# Mutating a minibinder against a mycobacterial LGFP repeat protein

The target is an LGFP repeat-containing protein from Mycobacterium, possibly a single domain of it.

Target sequence: MTTSASAGSSATTSASAAAPSTQITGANGTAYTVQGPILDKYNSLDEKARKDLGAPTGNQQTNPDGGIYQQFDGGVIVYKTQAYVVWGKIRDKWNQLGGSQGKLGYPTSDEVDTPDGLKKSTFEHGTITWKPGDTEATATFS

Starting binder sequence: QAPLDMSSPYLREALERYRRLLRALRAAGGGAGAFRALFETYYQRVRRYDYDRDDLRAWVRRQ

Predicted structure:
Amino acid sequence: MTTSASAGSSATTSASAAAPSTQITGANGTAYTVQGPILDKYNSLDEKARKDLGAPTGNQQTNPDGGIYQQFDGGVIVYKTQAYVVWGKIRDKWNQLGGSQGKLGYPTSDEVDTPDGLKKSTFEHGTITWKPGDTEATATFS
Amino acid sequence: QAPLDMSSPYLREALERYRRLLRALRAAGGGAGAFRALFETYYQRVRRYDYDRDDLRAWVRRQ
């Protein structure tokens, strides 16, 4: 029995075999369900990343291939085999290329800093990098 | 830092939510401290774009 909790009004900290679930109120006053691997990812974020991500703007959605995502004020959490955050200019470029259903596919990492000052996210079929200050991120397919 | 880029649909959605909160705060007669707090909250939300703070302030003044 497993239950996951958040700081929300209906959370439990452990429990039944069901995936963890809670409700988080969005900026519009609507309560959205955050659950399963997306909730696990949300709770794993450090304070700064969680503040950057903000509150959900909708409920979880399921893609035709079974991957799932949930949109937040400051980004998206996307899960296929593991959950990752995509945000900022990298998210813009990824979405321009069709998102999870496009040529790059699902994210395979959170966004990280490179030694040479770029932001980088990896995807099933390539990478997107962004130099802060640039108008657009750059995709490299592999 | 980058100029504010309204071509991003995710940025536009975030800023539209911010506009609604600005209007509500004005209607409630909020003080300068509350407006500063709201600004810092939404600068945090768009921080991953690394926008110039003055561009965001200019956008706020136009709302």
């Amino acid at each position: 029995m497993t239950t996951s909790a958040s700081a929300g009004s209906s959370a439990t900290t452990s429990a039944s075999a069901a995936a963890p679930s809670t409700q988080i109120t969005g900026a519009n006053g609507t309560a959205y369900t955050v659950q399963g691997p997306i909730l696990d990812k949300y709770n794993s974020l450090d304070e700064k990343a969680r503040k950057d991500l903000g509150a959900p703007t909708g409920n979880q959605q399921t893609n035709p291939d079974g991957g799932i995502y949930q949109q937040f004020d400051g980004g998206v959490i996307v899960y296929k085999t593991q959950a990752y955050v995509v945000w900022g200019k990298i998210r813009d470029k990824w979405n321009q290329l069709g998102g999870s259903q496009g040529k790059l596919g699902y994210p395979t990492s959170d966004e990280v800093d490179t030694p040479d000052g770029l932001k980088k996210s990896t995807f099933e079929h390539g990478t997107i990098t962004w130099k802060p200050g640039d108008t657009e991120a750059t995709a490299t397919f592999s | 830092q980058a100029p504010l880029d309204m071509s991003s649909p995710y940025l536009r959605e975030a800023l539209e939510r911010y506009r609604r909160l600005l209007r509500a705060l004005r209607a409630a007669g909020g003080g300068a401290g509350a407006f500063r707090a709201l600004f810092e909250t939404y600068y945090q939300r768009v921080r991953r774009y690394d926008y110039d703070r003055d561009d965001l302030r200019a956008w706020v003044r136009r709302q």

Every structure and binding effect described here is a computer prediction, and none has been measured.

## The binder's N-terminal loop and helices

Problem 1. Binder Y10, in the first helix, rests against target R91 and N95 and hydrogen bonds to N95. What does Y10->D do?

Solution. Predicted affinity decreases, and the starting design remains the parent. The mutant cannot be placed reliably, so its contacts are unknown. Aspartate is probably too short to cover the surface that the ring covers.

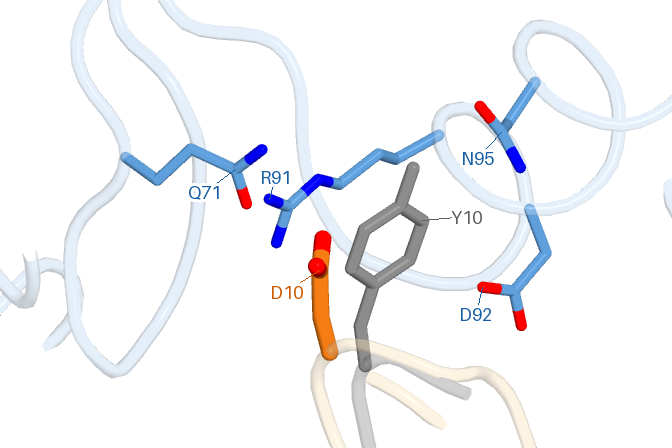
Y10->D laid onto the parent's pose, with the old side chain gray, the new one orange and target Q71, R91, D92 and N95 blue. Throughout, dashed lines are the polar contacts of just the one model drawn; the text follows the consensus of the predictions, so the two can differ.

Problem 2. Binder A2, in the N-terminal loop, lies against target G133. How does A2->R fare?

Solution. The modelled interaction gets much stronger, and this mutant becomes the parent. R2 only grazes G133. Elsewhere, binder R47 settles against target K48 and D52, while binder R17 loses its hold on target D73. These shifts do not clearly explain so large a gain.

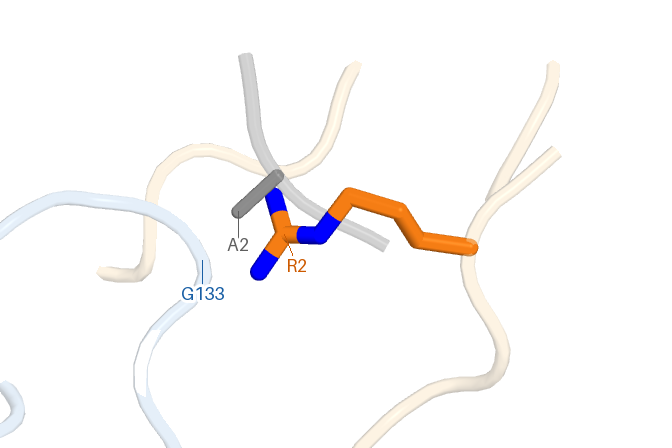
A2->R near target G133, with the old binder laid onto the new pose.

Problem 3. Binder loop residue S7 brushes target T135. Binder R48, in the second helix, contacts target W87 and forms salt bridges with D52 and E111, close to the positive K48 and K119. What follows from S7->R/R48->Q?

Solution. Predicted affinity decreases sharply, so the parent stays. R7 still brushes T135. Q48 keeps W87 and hydrogen bonds to the backbone of target D52 and G74, but the salt bridges are gone. The lost charge is a likely cause, although neither mutation is tested alone.

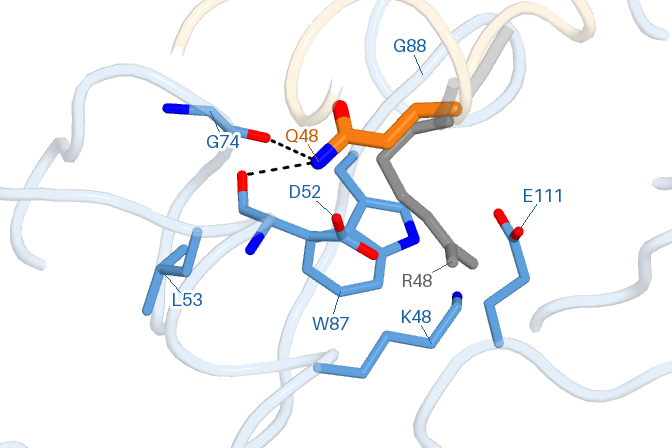
R48->Q among target D52, G74, W87 and E111.

Problem 4. Binder Y10 lies on target R91 and N95, with a hydrogen bond to the latter. What is the effect of a larger ring, Y10->W?

Solution. In this parent it is predicted to be very harmful, and it is dropped. W10 touches both residues but loses the hydrogen bond. That loss or the added bulk may matter in this setting, though neither is established as the cause.

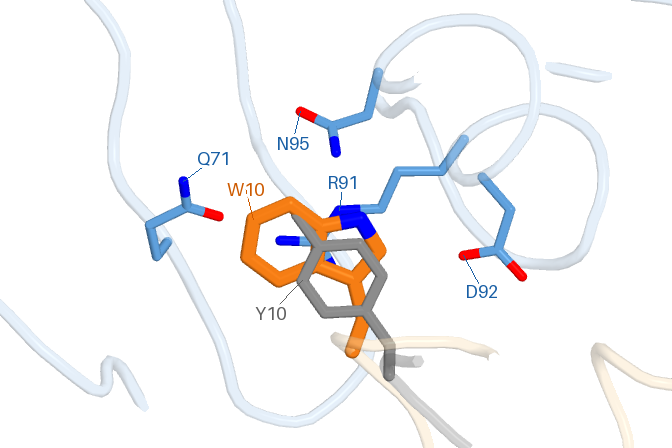
Y10->W beside target R91 and N95.

## Around target K51, D52 and D73

Problem 5. Binder Q44, in the second helix, leans on target K51, and binder D50, in the following loop, on target W130 and P132. What does Q44->A/D50->G do?

Solution. Predicted affinity increases, and both mutations are carried forward. A44 retains the K51 contact, while G50 only skims W130. Alanine may stabilize the helix, and glycine may spare the cost of stripping water from a carboxylate beside nonpolar residues, but their contributions cannot be separated.

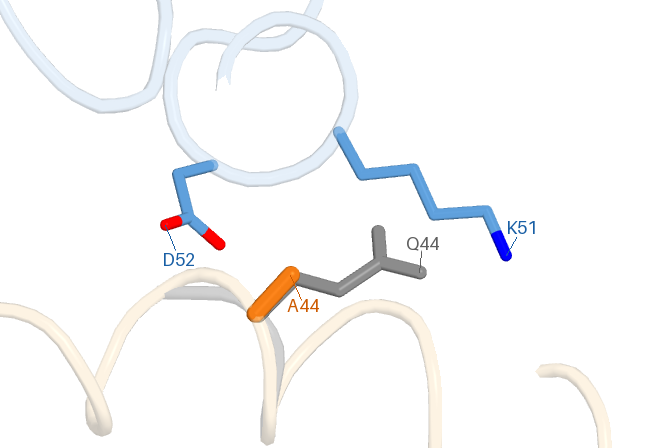
Q44->A next to target K51 and D52.

Problem 6. Binder A44 now sits against target K51. What happens with A44->H?

Solution. The modelled interaction gets stronger, making this mutant the parent. H44 keeps the K51 contact and adds a hydrogen bond to target D52, while binder R48 is no longer close to the like-charged target K48. The imidazole ring probably helps by lying along the lysine while reaching the aspartate.

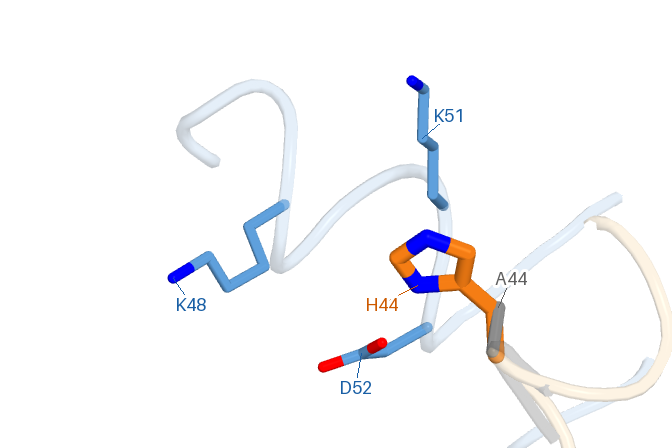
A44->H with target K48, K51 and D52.

Problem 7. Binder R45, also in the second helix, hydrogen bonds to the backbone of target K51 and lies against D73 in a salt bridge. How does R45->N compare?

Solution. Predicted affinity decreases greatly, and R45 is retained. N45 touches D73 but makes neither polar interaction, and binder R17 pairs with D73 instead. A short amide may be poorly satisfied here.

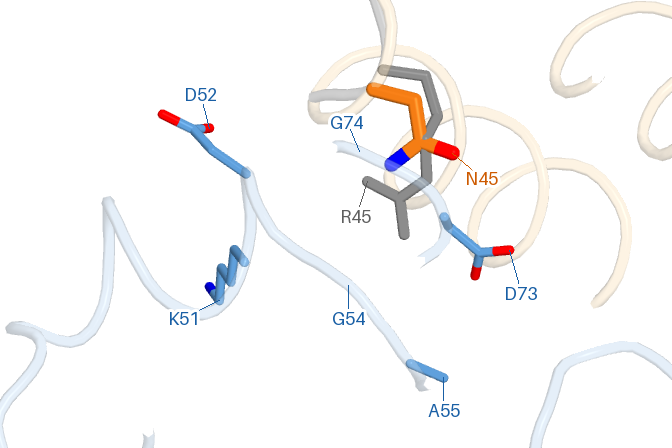
R45->N near target K51, D52 and D73.

## The target helix from K89 to N95

Problem 8. Binder loop residue D5 forms a salt bridge with target K89, while binder Y10 contacts target R91 and hydrogen bonds to N95. What results from D5->T/Y10->E?

Solution. The modelled interaction gets much weaker, and the pair is discarded. T5 has no lasting target contact. E10 still meets R91, but loses N95 and brings negative charge near target D92. Both the missing bridge and the repulsion could contribute.

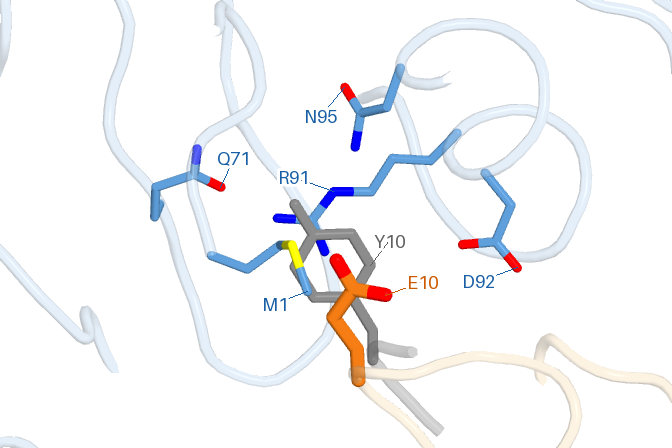
Y10->E facing target R91, D92 and N95.

Problem 9. The parent now carries H44 and G50, with Y10 still against target R91 and bonded to N95. What does Y10->W do in this background?

Solution. It is predicted to be roughly harmless, and the parent is unchanged. W10 again touches R91 and N95 without the hydrogen bond, so that bond appears dispensable here. The contacts do not explain why the same mutation costs so much in the earlier parent.

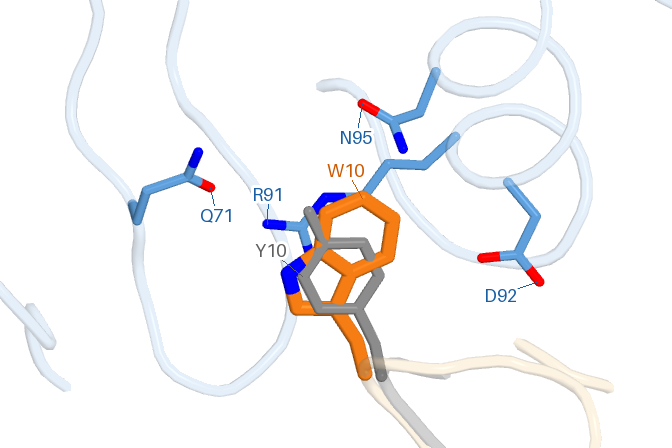
Y10->W with target Q71, R91, D92 and N95.

Problem 10. Binder D5 pairs with target K89, and binder Y10 spans target R91 and N95. What about D5->H/Y10->H?

Solution. Predicted affinity decreases steeply, and neither mutation is kept. No trustworthy bound arrangement emerges. Histidine lacks aspartate's negative charge and tyrosine's reach, so either change might be responsible.

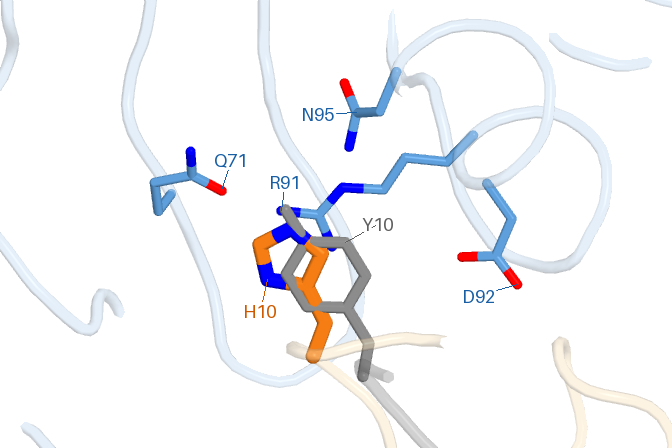
Y10->H near target R91, D92 and N95.

## Along the binder's second helix

Problem 11. Binder H44 rests on target K51 and hydrogen bonds to D52. How does H44->N change things?

Solution. The modelled interaction gets far weaker, so histidine stays. N44 keeps K51 but loses the bond to D52, and binder R48 is again near target K48. Asparagine can donate hydrogen bonds, but apparently lacks the reach or geometry for this one.

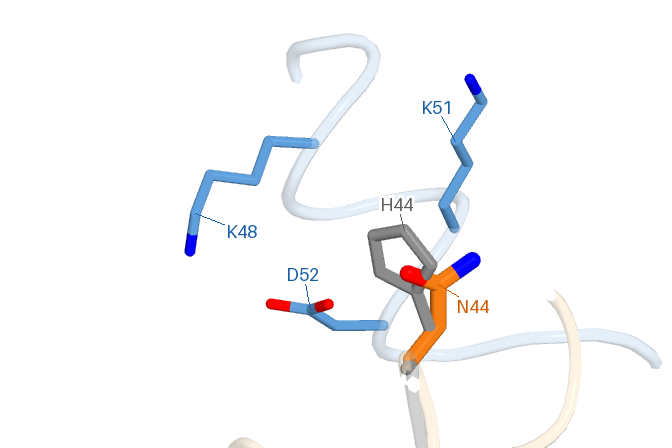
H44->N beside target K48, K51 and D52.

Problem 12. Binder R48 lies against target D52 and W87 and forms salt bridges with D52 and E111, with K119 nearby. What does R48->Y do?

Solution. The mutation is predicted to be very harmful and is set aside. Y48 contacts D52, W87 and E111, and hydrogen bonds to W87 and E111. As with glutamine, neutral hydrogen bonds seem a poor substitute for a positive charge between the acids.

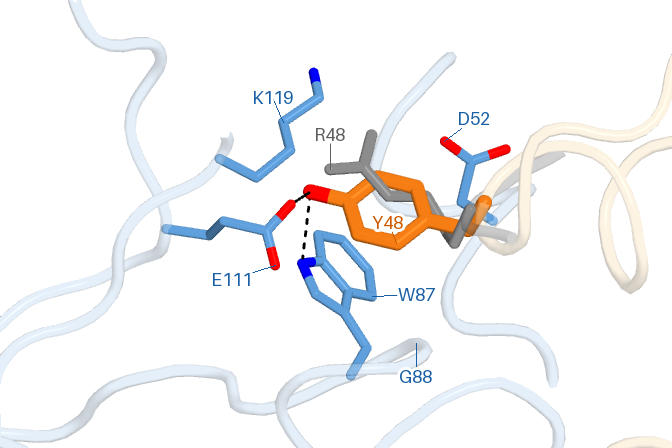
R48->Y among target D52, W87, E111 and K119.

Problem 13. Binder Y49, at the end of the helix, covers target G88 and K89. What is the effect of Y49->H?

Solution. Predicted affinity decreases, and the parent keeps tyrosine. H49 preserves those contacts and even hydrogen bonds to target D92, though binder R47 slips off target K48. The broader tyrosine ring may be worth more than the added bond.

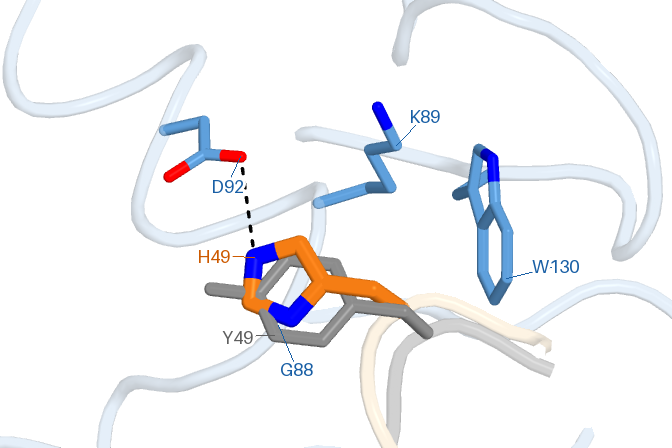
Y49->H with target G88, K89, D92 and W130.

Problem 14. Binder R45 bonds to the backbone of target K51 and pairs with D73. What happens with R45->A?

Solution. Predicted affinity is about unchanged, and the parent stays. A45 merely touches D73, while binder R17 forms a salt bridge with D73 and rests on target T57. R17 may compensate, but its bridge also appears with N45, so that cannot be the whole explanation. Alanine's preference for helices and its lack of an unpaired polar group may make the difference.

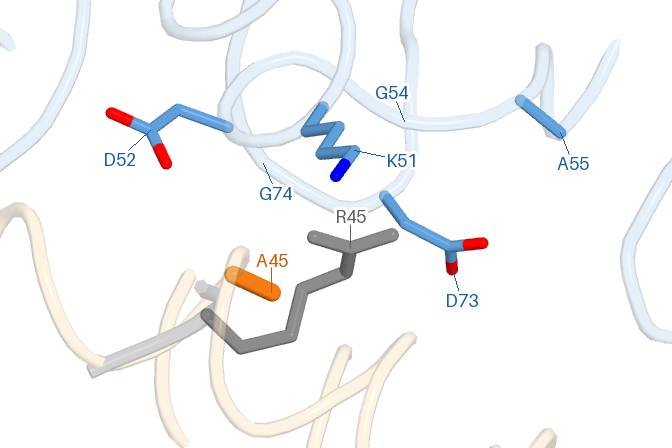
R45->A near target K51, G54 and D73.

## The binder's loops

Problem 15. Binder R2 makes only glancing contact with target G133. How does R2->P fare?

Solution. The modelled interaction holds about steady, and R2 is kept. P2 lightly touches target K89 and T135. The earlier gain at this position therefore seems not to require arginine's charge.

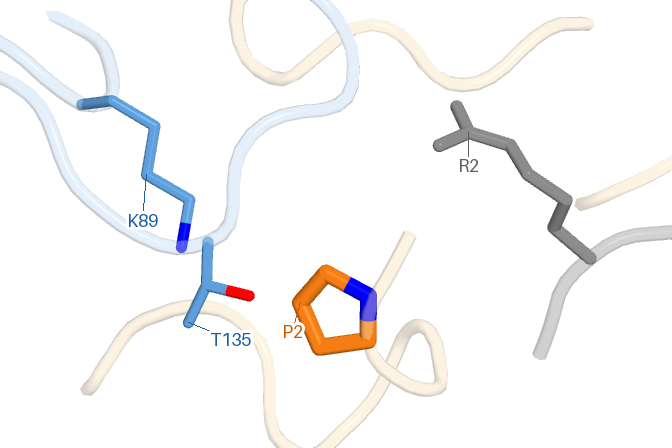
R2->P near target K89 and T135, with the old binder laid onto the new pose.

Problem 16. Binder G30, in the loop between the helices, has no persistent target contact. What does G30->A do?

Solution. It is predicted to be harmless, with no clear benefit, and is not adopted. A30 makes no stable contact either, so the added methyl group probably has little bearing on the interface.

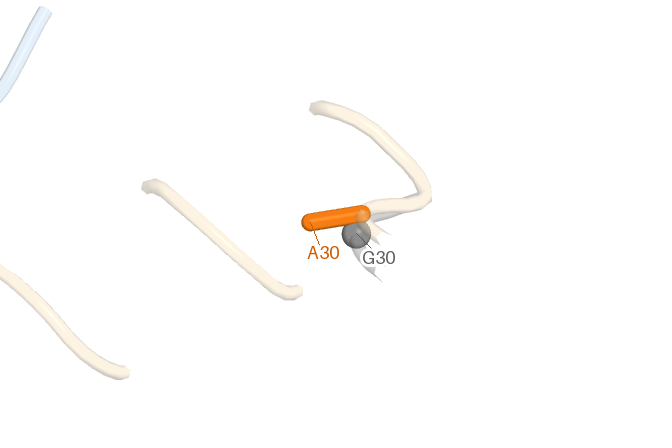
G30->A, with no target residue close enough to draw.

## Facing target D52 and D73

Problem 17. Binder R45 links target D73 with the backbone of K51. What follows from R45->S?

Solution. The modelled interaction gets weaker, leaving the parent in place. S45 only grazes target D52, D73 and G74. Binder R17 pairs with D73 and binder S8 hydrogen bonds to target K89, evidently without making up the loss. Serine may trail alanine because it packs more loosely here and favors helices less.

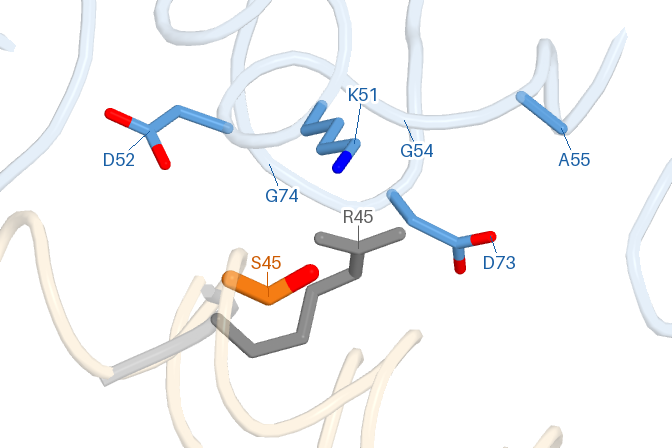
R45->S beside target D52, D73 and G74.

Problem 18. Binder P9, in the first helix, brushes target D92. Binder R47, in the second, forms a salt bridge with target D52 and lies against both it and the like-charged K48. What does P9->A/R47->K do?

Solution. Predicted affinity decreases greatly, and both mutations are dropped. A9 has no steady contact, and K47 keeps the D52 bridge but leaves K48. Arginine's broad guanidinium group or proline's rigidity at the start of the helix could matter, and this mutant cannot distinguish them.

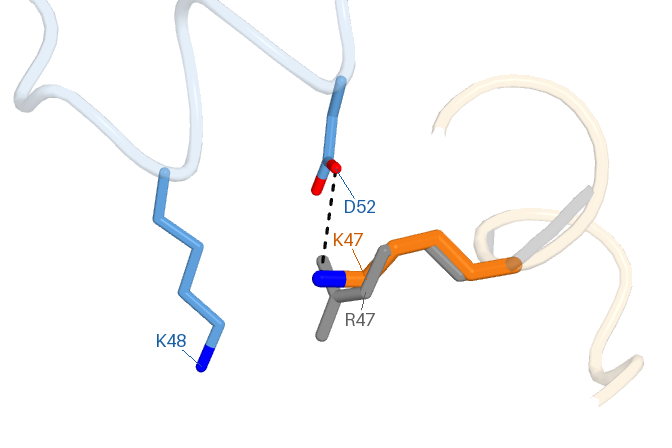
R47->K with target K48 and D52.

Problem 19. Binder R45 offers a positive charge to target D73 and a hydrogen bond to the K51 backbone. What is the result of R45->E?

Solution. The reversal is predicted to be very harmful, and the parent stands. E45 sits against the equally negative D73 and loses the backbone bond. Repulsion is the likely cause, even with binder R17 pairing with D73.

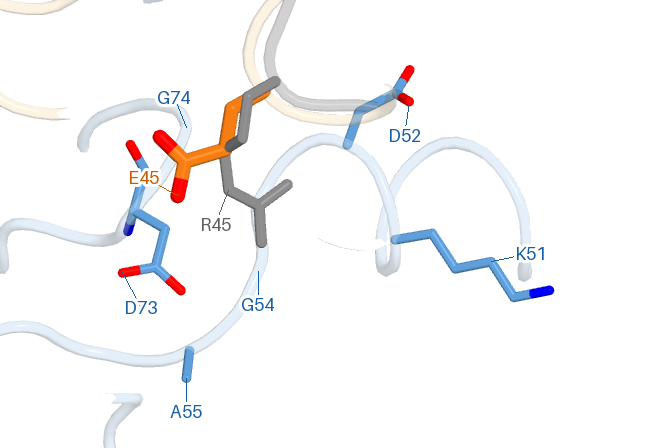
R45->E facing target K51, D52 and D73.

## The interface as a whole

The best design is the mutant from Problem 6. It carries A2->R/Q44->H/D50->G relative to the start, with much higher predicted affinity and a confidently modelled interface.

Final binder sequence: QRPLDMSSPYLREALERYRRLLRALRAAGGGAGAFRALFETYYHRVRRYGYDRDDLRAWVRRQ

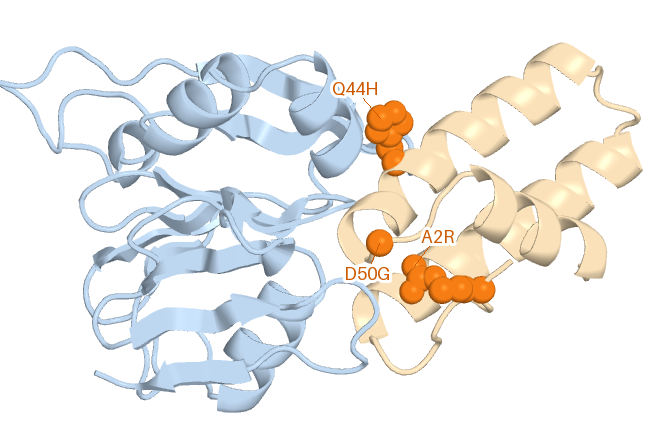
The final complex, with the target pale blue, the binder pale orange and side chains that differ from the start as orange spheres.

The predictions favor a second helix that meets the target's acids with positive charges and well-placed hydrogen bonds. Binder position 48 prefers arginine, lying on target W87 between D52 and E111. Position 44 prefers histidine, against target K51 and D52, and position 49 tyrosine, over target G88 and K89. Position 45 accepts arginine or alanine beside target D73. Arginine at 47, paired with target D52, looks worth keeping, though the evidence comes from a double mutant.

At the target helix, the models favor a large aromatic residue at binder position 10, with tyrosine more dependable than tryptophan. Binder D5 and S8 add polar contacts to target K89 and D92, although neither is tested alone. At the edges, arginine and proline do similarly well at position 2, and glycine at 50 is favored as part of a paired change.

The predictions argue against acids at binder positions 10 and 45, asparagine at 44 or 45, serine at 45, histidine at 49, and giving up the positive charge at 48.